Target, ribose 5-phosphate isomerase B: MIAVASDHGGFDLKQEVMAFLEEKGYEYKDFGCYDKKSVDYPDYARTVADKVLSKEAEFGILICGTGIGISIAANRIPGIRAALCSECFSAQATREHNNANILALGGRTVGPEVAKKIVETFLETPFSQDERHQRRIDGIEGKASGQQ

Starting antibody Fv, numbered sequentially along each chain: VH: DVQLQESGPSLVKPSQTLSLTCSVTGDSITNGAWSWIRKFPGNRLEYMGYVYYNGDTYYNPSLKSRISITRDTSKNQYYLDLNSVTTEDTATYYCANGDLEYWGQGTLVTVSA VL: DIVLTQSPATLSVTPGNSVSLSCRASQSVNIGLHWYQQKSHESPRLLIKYADELASGIPSRFRGRGRGTRFRLSINSVETEDFGMYFCQQDLLRPYTFGGGTKLEIK

All structures and effects here come from computation, not from experiment.

## Variant 1: light R94S

This replaces the long, positive Arg94 in CDR-L3 with a small hydroxyl side chain. The starting design, our first baseline, has no reliably modelled pose, so its contacts are unknown. R94S is expected to weaken the complex and is dropped. The variant's pose is also uncertain, so contacts offer no explanation.

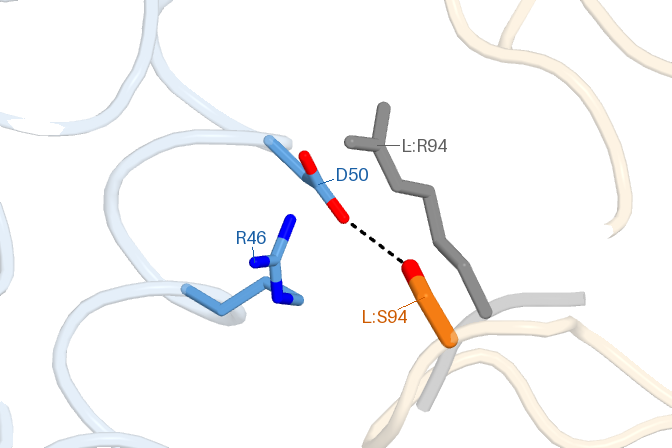
Light R94S beside target Arg46 and Asp50, with the old side chain gray, the new one orange and target residues blue. Throughout, dashed lines are the polar contacts of just the one model drawn; a bond that most other predictions lack is treated as absent in the text.

## Variant 2: heavy Y53W + light Y50K

Heavy Tyr53 in CDR-H2 gets a larger ring, while light Tyr50 in CDR-L2 trades its ring for a flexible positive chain. The binding outlook is likely negative, so the baseline stays. No dependable pose emerges, and neither replacement can be singled out.

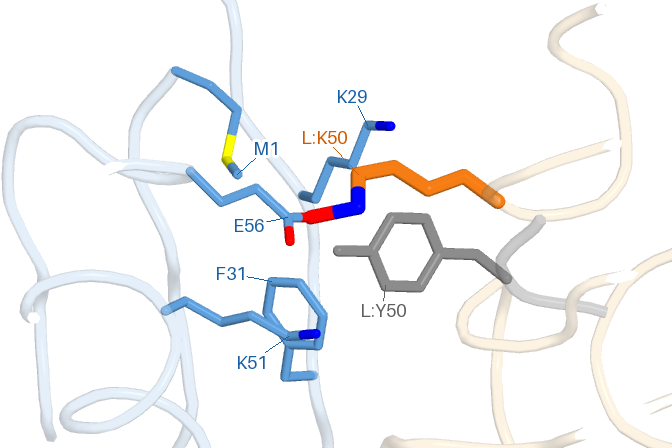
Light Y50K with target Met1, Lys29, Phe31, Lys51 and Glu56.

## Variant 3: heavy Y53W + light Y50F

The same tryptophan is now paired with a light Tyr50 replacement that removes only the hydroxyl. Predicted affinity is lower than the baseline's, and the pose remains unresolved. Keeping the ring does not rescue the pair, though the shared Y53W could be responsible both times.

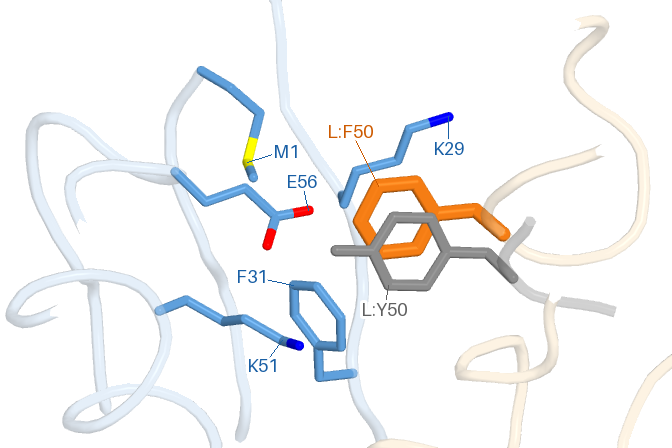
Light Y50F with target Met1, Lys29, Phe31, Lys51 and Glu56.

## Variant 4: light D91Q

Asp91 in CDR-L3 becomes a longer, neutral amide. The complex is expected to weaken, so aspartate stays. The charge may matter, but neither model places the antibody well enough to tell.

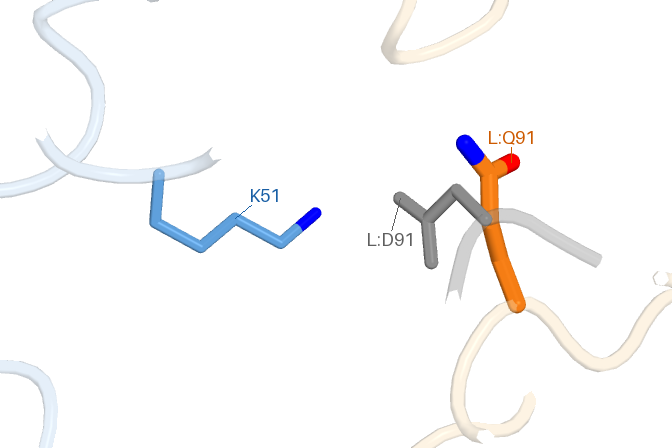
Light D91Q next to target Lys51.

## Variant 5: heavy G32I + light L92S

Heavy Gly32 in CDR-H1 gains a branched side chain, and light Leu92 in CDR-L3 becomes small and polar. The outlook for binding is unfavorable, and both are discarded. Restricting one loop or removing hydrophobic surface from the other could be costly, but there is no trustworthy pose to check.

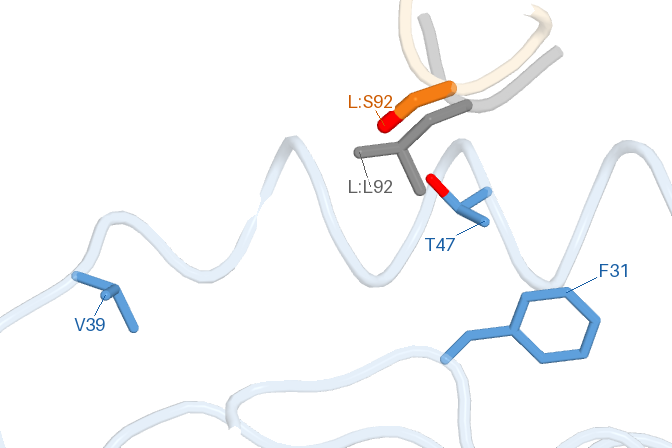
Light L92S with target Phe31, Val39 and Thr47.

## Variant 6: light N30L + light E53F

Two polar residues, Asn30 in CDR-L1 and Glu53 in CDR-L2, turn hydrophobic. Modelled affinity falls below the baseline's, so neither is kept. The placement stays uncertain and the two effects cannot be separated.

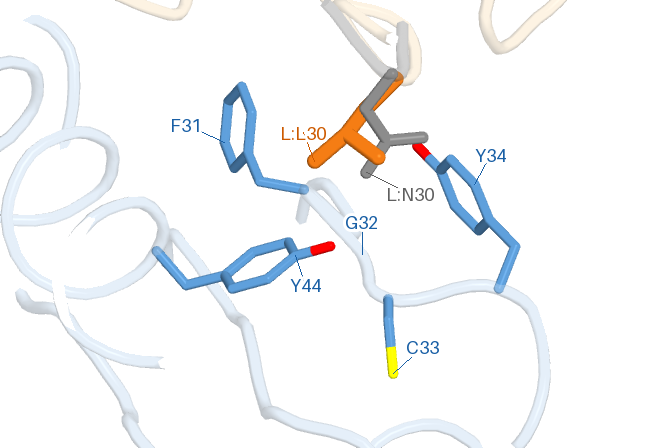
Light N30L with target Phe31, Gly32, Cys33, Tyr34 and Tyr44.

## Variant 7: heavy Y53S + light Y96R

Two tyrosines go at once: heavy Tyr53 shrinks to serine, and light Tyr96 in CDR-L3 becomes positive. This is predicted to weaken the complex, and the baseline holds. Lost aromatic surface is a possible cause, with no settled pose to support it.

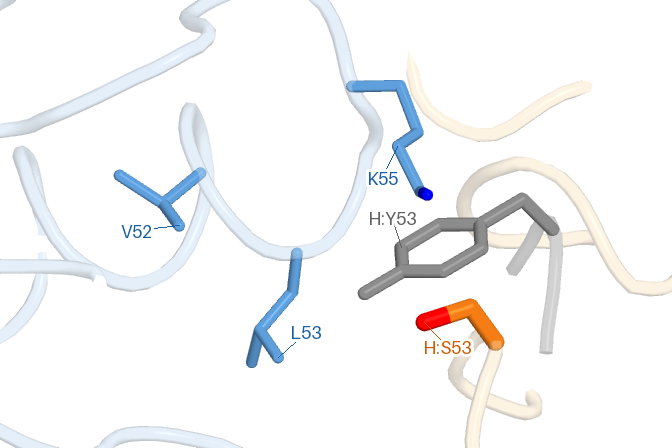
Heavy Y53S with target Val52, Leu53 and Lys55.

## Variant 8: heavy Y50D

Tyr50 in CDR-H2 gives way to a short acid. The binding outlook is likely negative, so tyrosine remains. With the pose undetermined, losing the ring and gaining the charge are both possible causes.

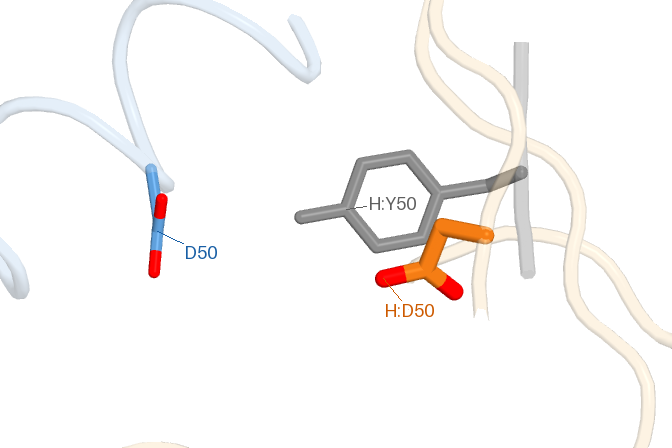
Heavy Y50D near target Asp50.

## Variant 9: light L93V

Leu93 in CDR-L3 is shortened but stays hydrophobic. Computed affinity is lower, and the replacement is dropped. Valine may have too little reach, although no reliable contacts show this.

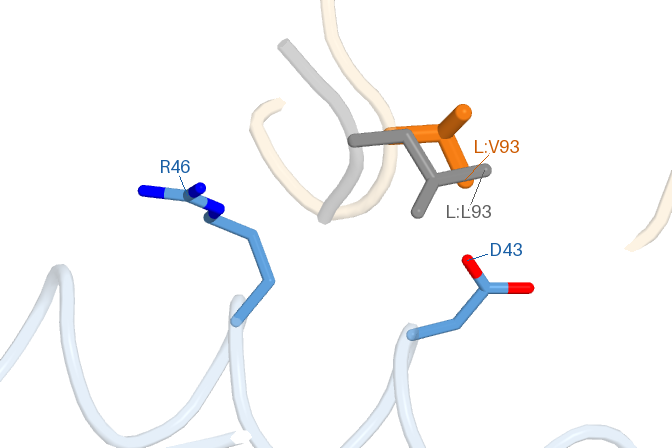
Light L93V with target Asp43 and Arg46.

## Variant 10: light L92E

Leu92 in CDR-L3 takes on a negative charge. Expect a weaker complex, so leucine stays. The pose is still unclear, but both polar replacements here have fared worse (serine as part of a pair), suggesting a hydrophobic preference.

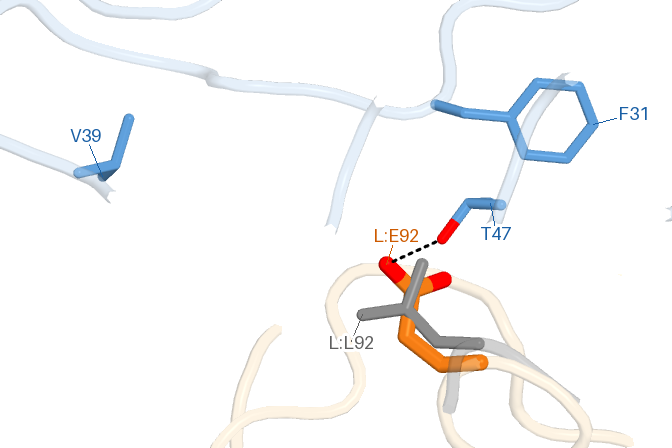
Light L92E with target Phe31, Val39 and Thr47.

## Variant 11: heavy Y52W

Tyr52 in CDR-H2 exchanges its phenol for a bulkier indole. The predicted effect on binding is negative, leaving the baseline in place. Without a firm pose, the reason is unknown.

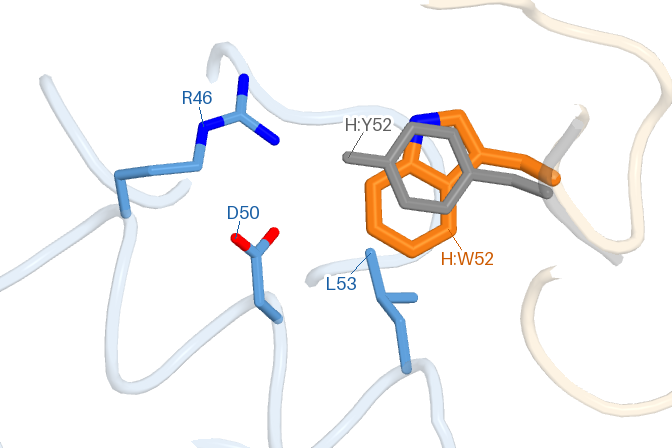
Heavy Y52W with target Arg46, Asp50 and Leu53, the old binder laid onto the new pose.

## Variant 12: light L93F

Leu93 in CDR-L3, whose contacts are unknown, becomes aromatic. Predicted affinity is higher, and this becomes the baseline. The model now gives a credible pose, with Phe93 resting against Asp43 in a target helix. Since the smaller valine fared worse, the ring's reach and broad face probably help seat the loop.

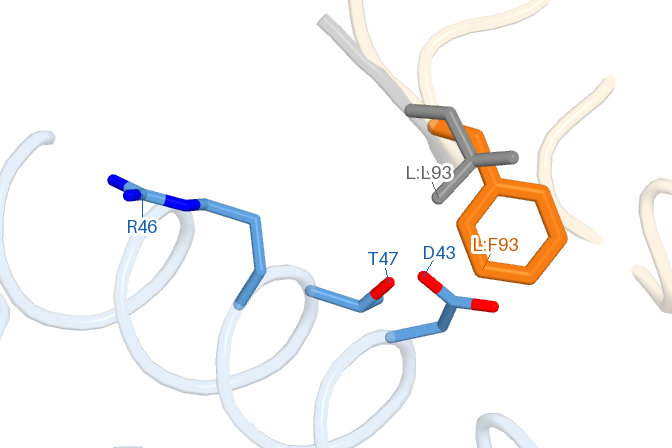
Light L93F with target Asp43, Arg46 and Thr47.

## Variant 13: light N30S

Asn30 in CDR-L1 hydrogen-bonds to the backbone of target Phe31 and lies against target Tyr34. Serine is expected to strengthen the complex and is carried forward. It keeps both contacts and adds packing against Phe31. A smaller polar side chain likely lets the loop sit closer, whereas the earlier leucine, tested only in a pair, could not form that side-chain bond.

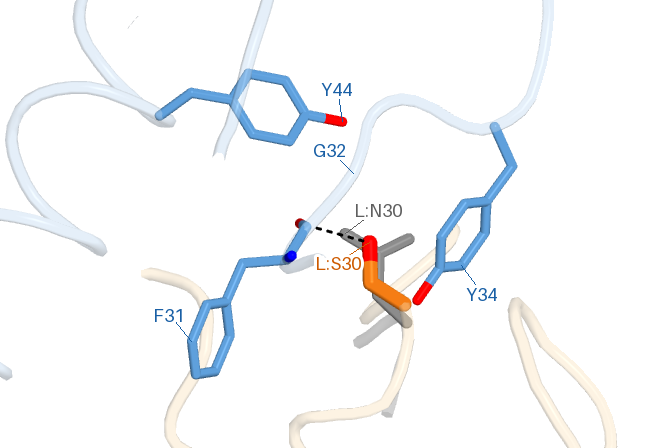
Light N30S with target Phe31, Gly32, Tyr34 and Tyr44.

## Variant 14: heavy D56L + light G32A

Heavy Asp56 in CDR-H2 only grazes target Pro78, and light Gly32 in CDR-L1 makes no consistent contact. The binding outlook is likely positive, and both replacements join the baseline. Leu56 now packs against Pro78, while the methyl of Ala32 meets target Phe31. Each puts nonpolar surface against a nonpolar ring, a plausible source of the gain, though their shares are unknown.

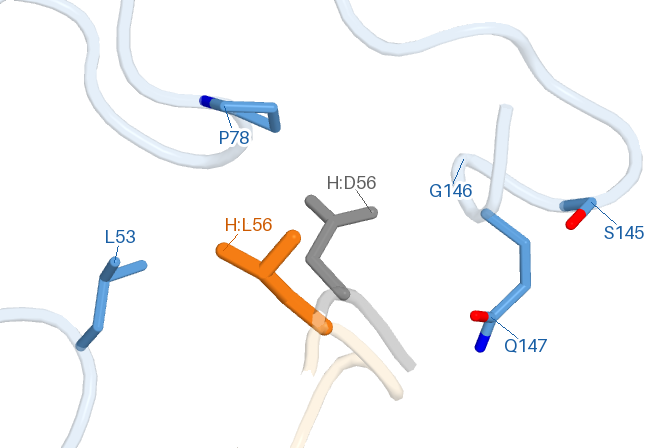
Heavy D56L with target Leu53, Pro78, Ser145, Gly146 and Gln147.

## Variant 15: heavy N31E + heavy Y50R

Asn31 in CDR-H1 brushes target Lys55, and Tyr50 in CDR-H2 has only marginal contact with target Asp50. Predicted affinity is far higher than the baseline's, and both are kept.

The new side chains hardly explain this: Glu31 still just brushes Lys55, and Arg50 only skims target Ser54. Elsewhere, heavy Asn54 gains a hydrogen bond to the target Pro78 backbone, and heavy Asp99 packs against target Glu56 as light Tyr50 stops doing so. Light Glu53 also approaches the like-charged target Glu27.

The interface may have shifted as a whole. Charge complementarity could contribute, consistent with the poorer Y50D, but neither new residue forms a salt bridge and neither was tested alone.

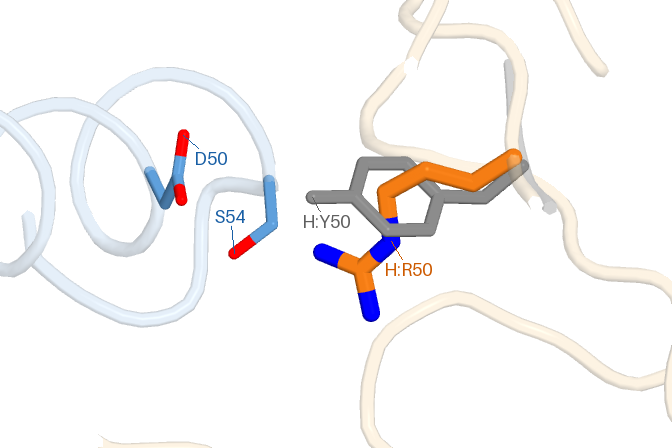
Heavy Y50R with target Asp50 and Ser54.

## What the target wants

The best design is variant 15, carrying heavy N31E + Y50R + D56L and light N30S + G32A + L93F. It has a confident modelled interface and is predicted to bind far better than the start.

Final sequence: VH: DVQLQESGPSLVKPSQTLSLTCSVTGDSITEGAWSWIRKFPGNRLEYMGRVYYNGLTYYNPSLKSRISITRDTSKNQYYLDLNSVTTEDTATYYCANGDLEYWGQGTLVTVSA VL: DIVLTQSPATLSVTPGNSVSLSCRASQSVSIALHWYQQKSHESPRLLIKYADELASGIPSRFRGRGRGTRFRLSINSVETEDFGMYFCQQDLFRPYTFGGGTKLEIK

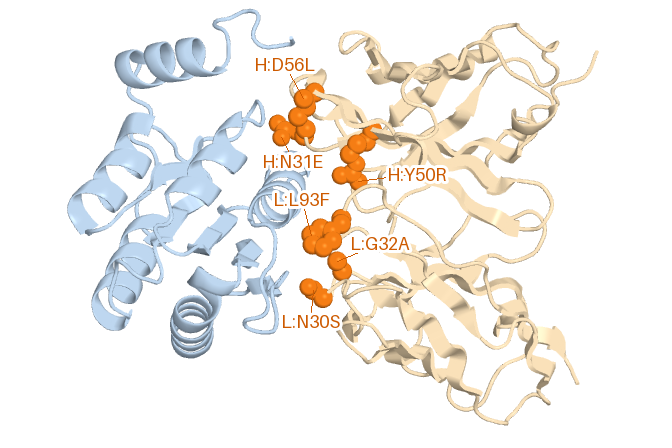
The final complex, with the target pale blue, the binder pale orange and side chains that differ from the start as orange spheres.

Along the target helix from Asp43 to Ser54, the predictions favor rings and complementary charges. Light Phe93 covers target Asp43 and Tyr44. Target Asp50 takes a salt bridge from light Arg94 and hydrogen bonds from light Tyr96 and heavy Tyr52, while target Lys51 pairs with light Asp91. Heavy Tyr52 and Tyr53 both lie against target Leu53.

Around target Phe31, they favor small side chains (light Ser30 for its hydrogen bond, light Ala32 for packing) alongside hydrophobic light Leu92. Light Tyr50 packs there too and hydrogen-bonds to target Lys51 and Glu56, while light Glu53 forms a salt bridge with target Lys29. At target Pro78, nonpolar heavy Leu56 works beside the hydrogen-bonding heavy Asn54. Keep heavy Glu31 and Arg50 together, since their predicted benefit is known only as a pair.

The predictions argue against removing the charges at light 91 and 94, making light 92 polar, shrinking light 93, enlarging heavy 52 or making heavy 50 acidic. These cautions are tentative, because all come from designs without a reliable pose.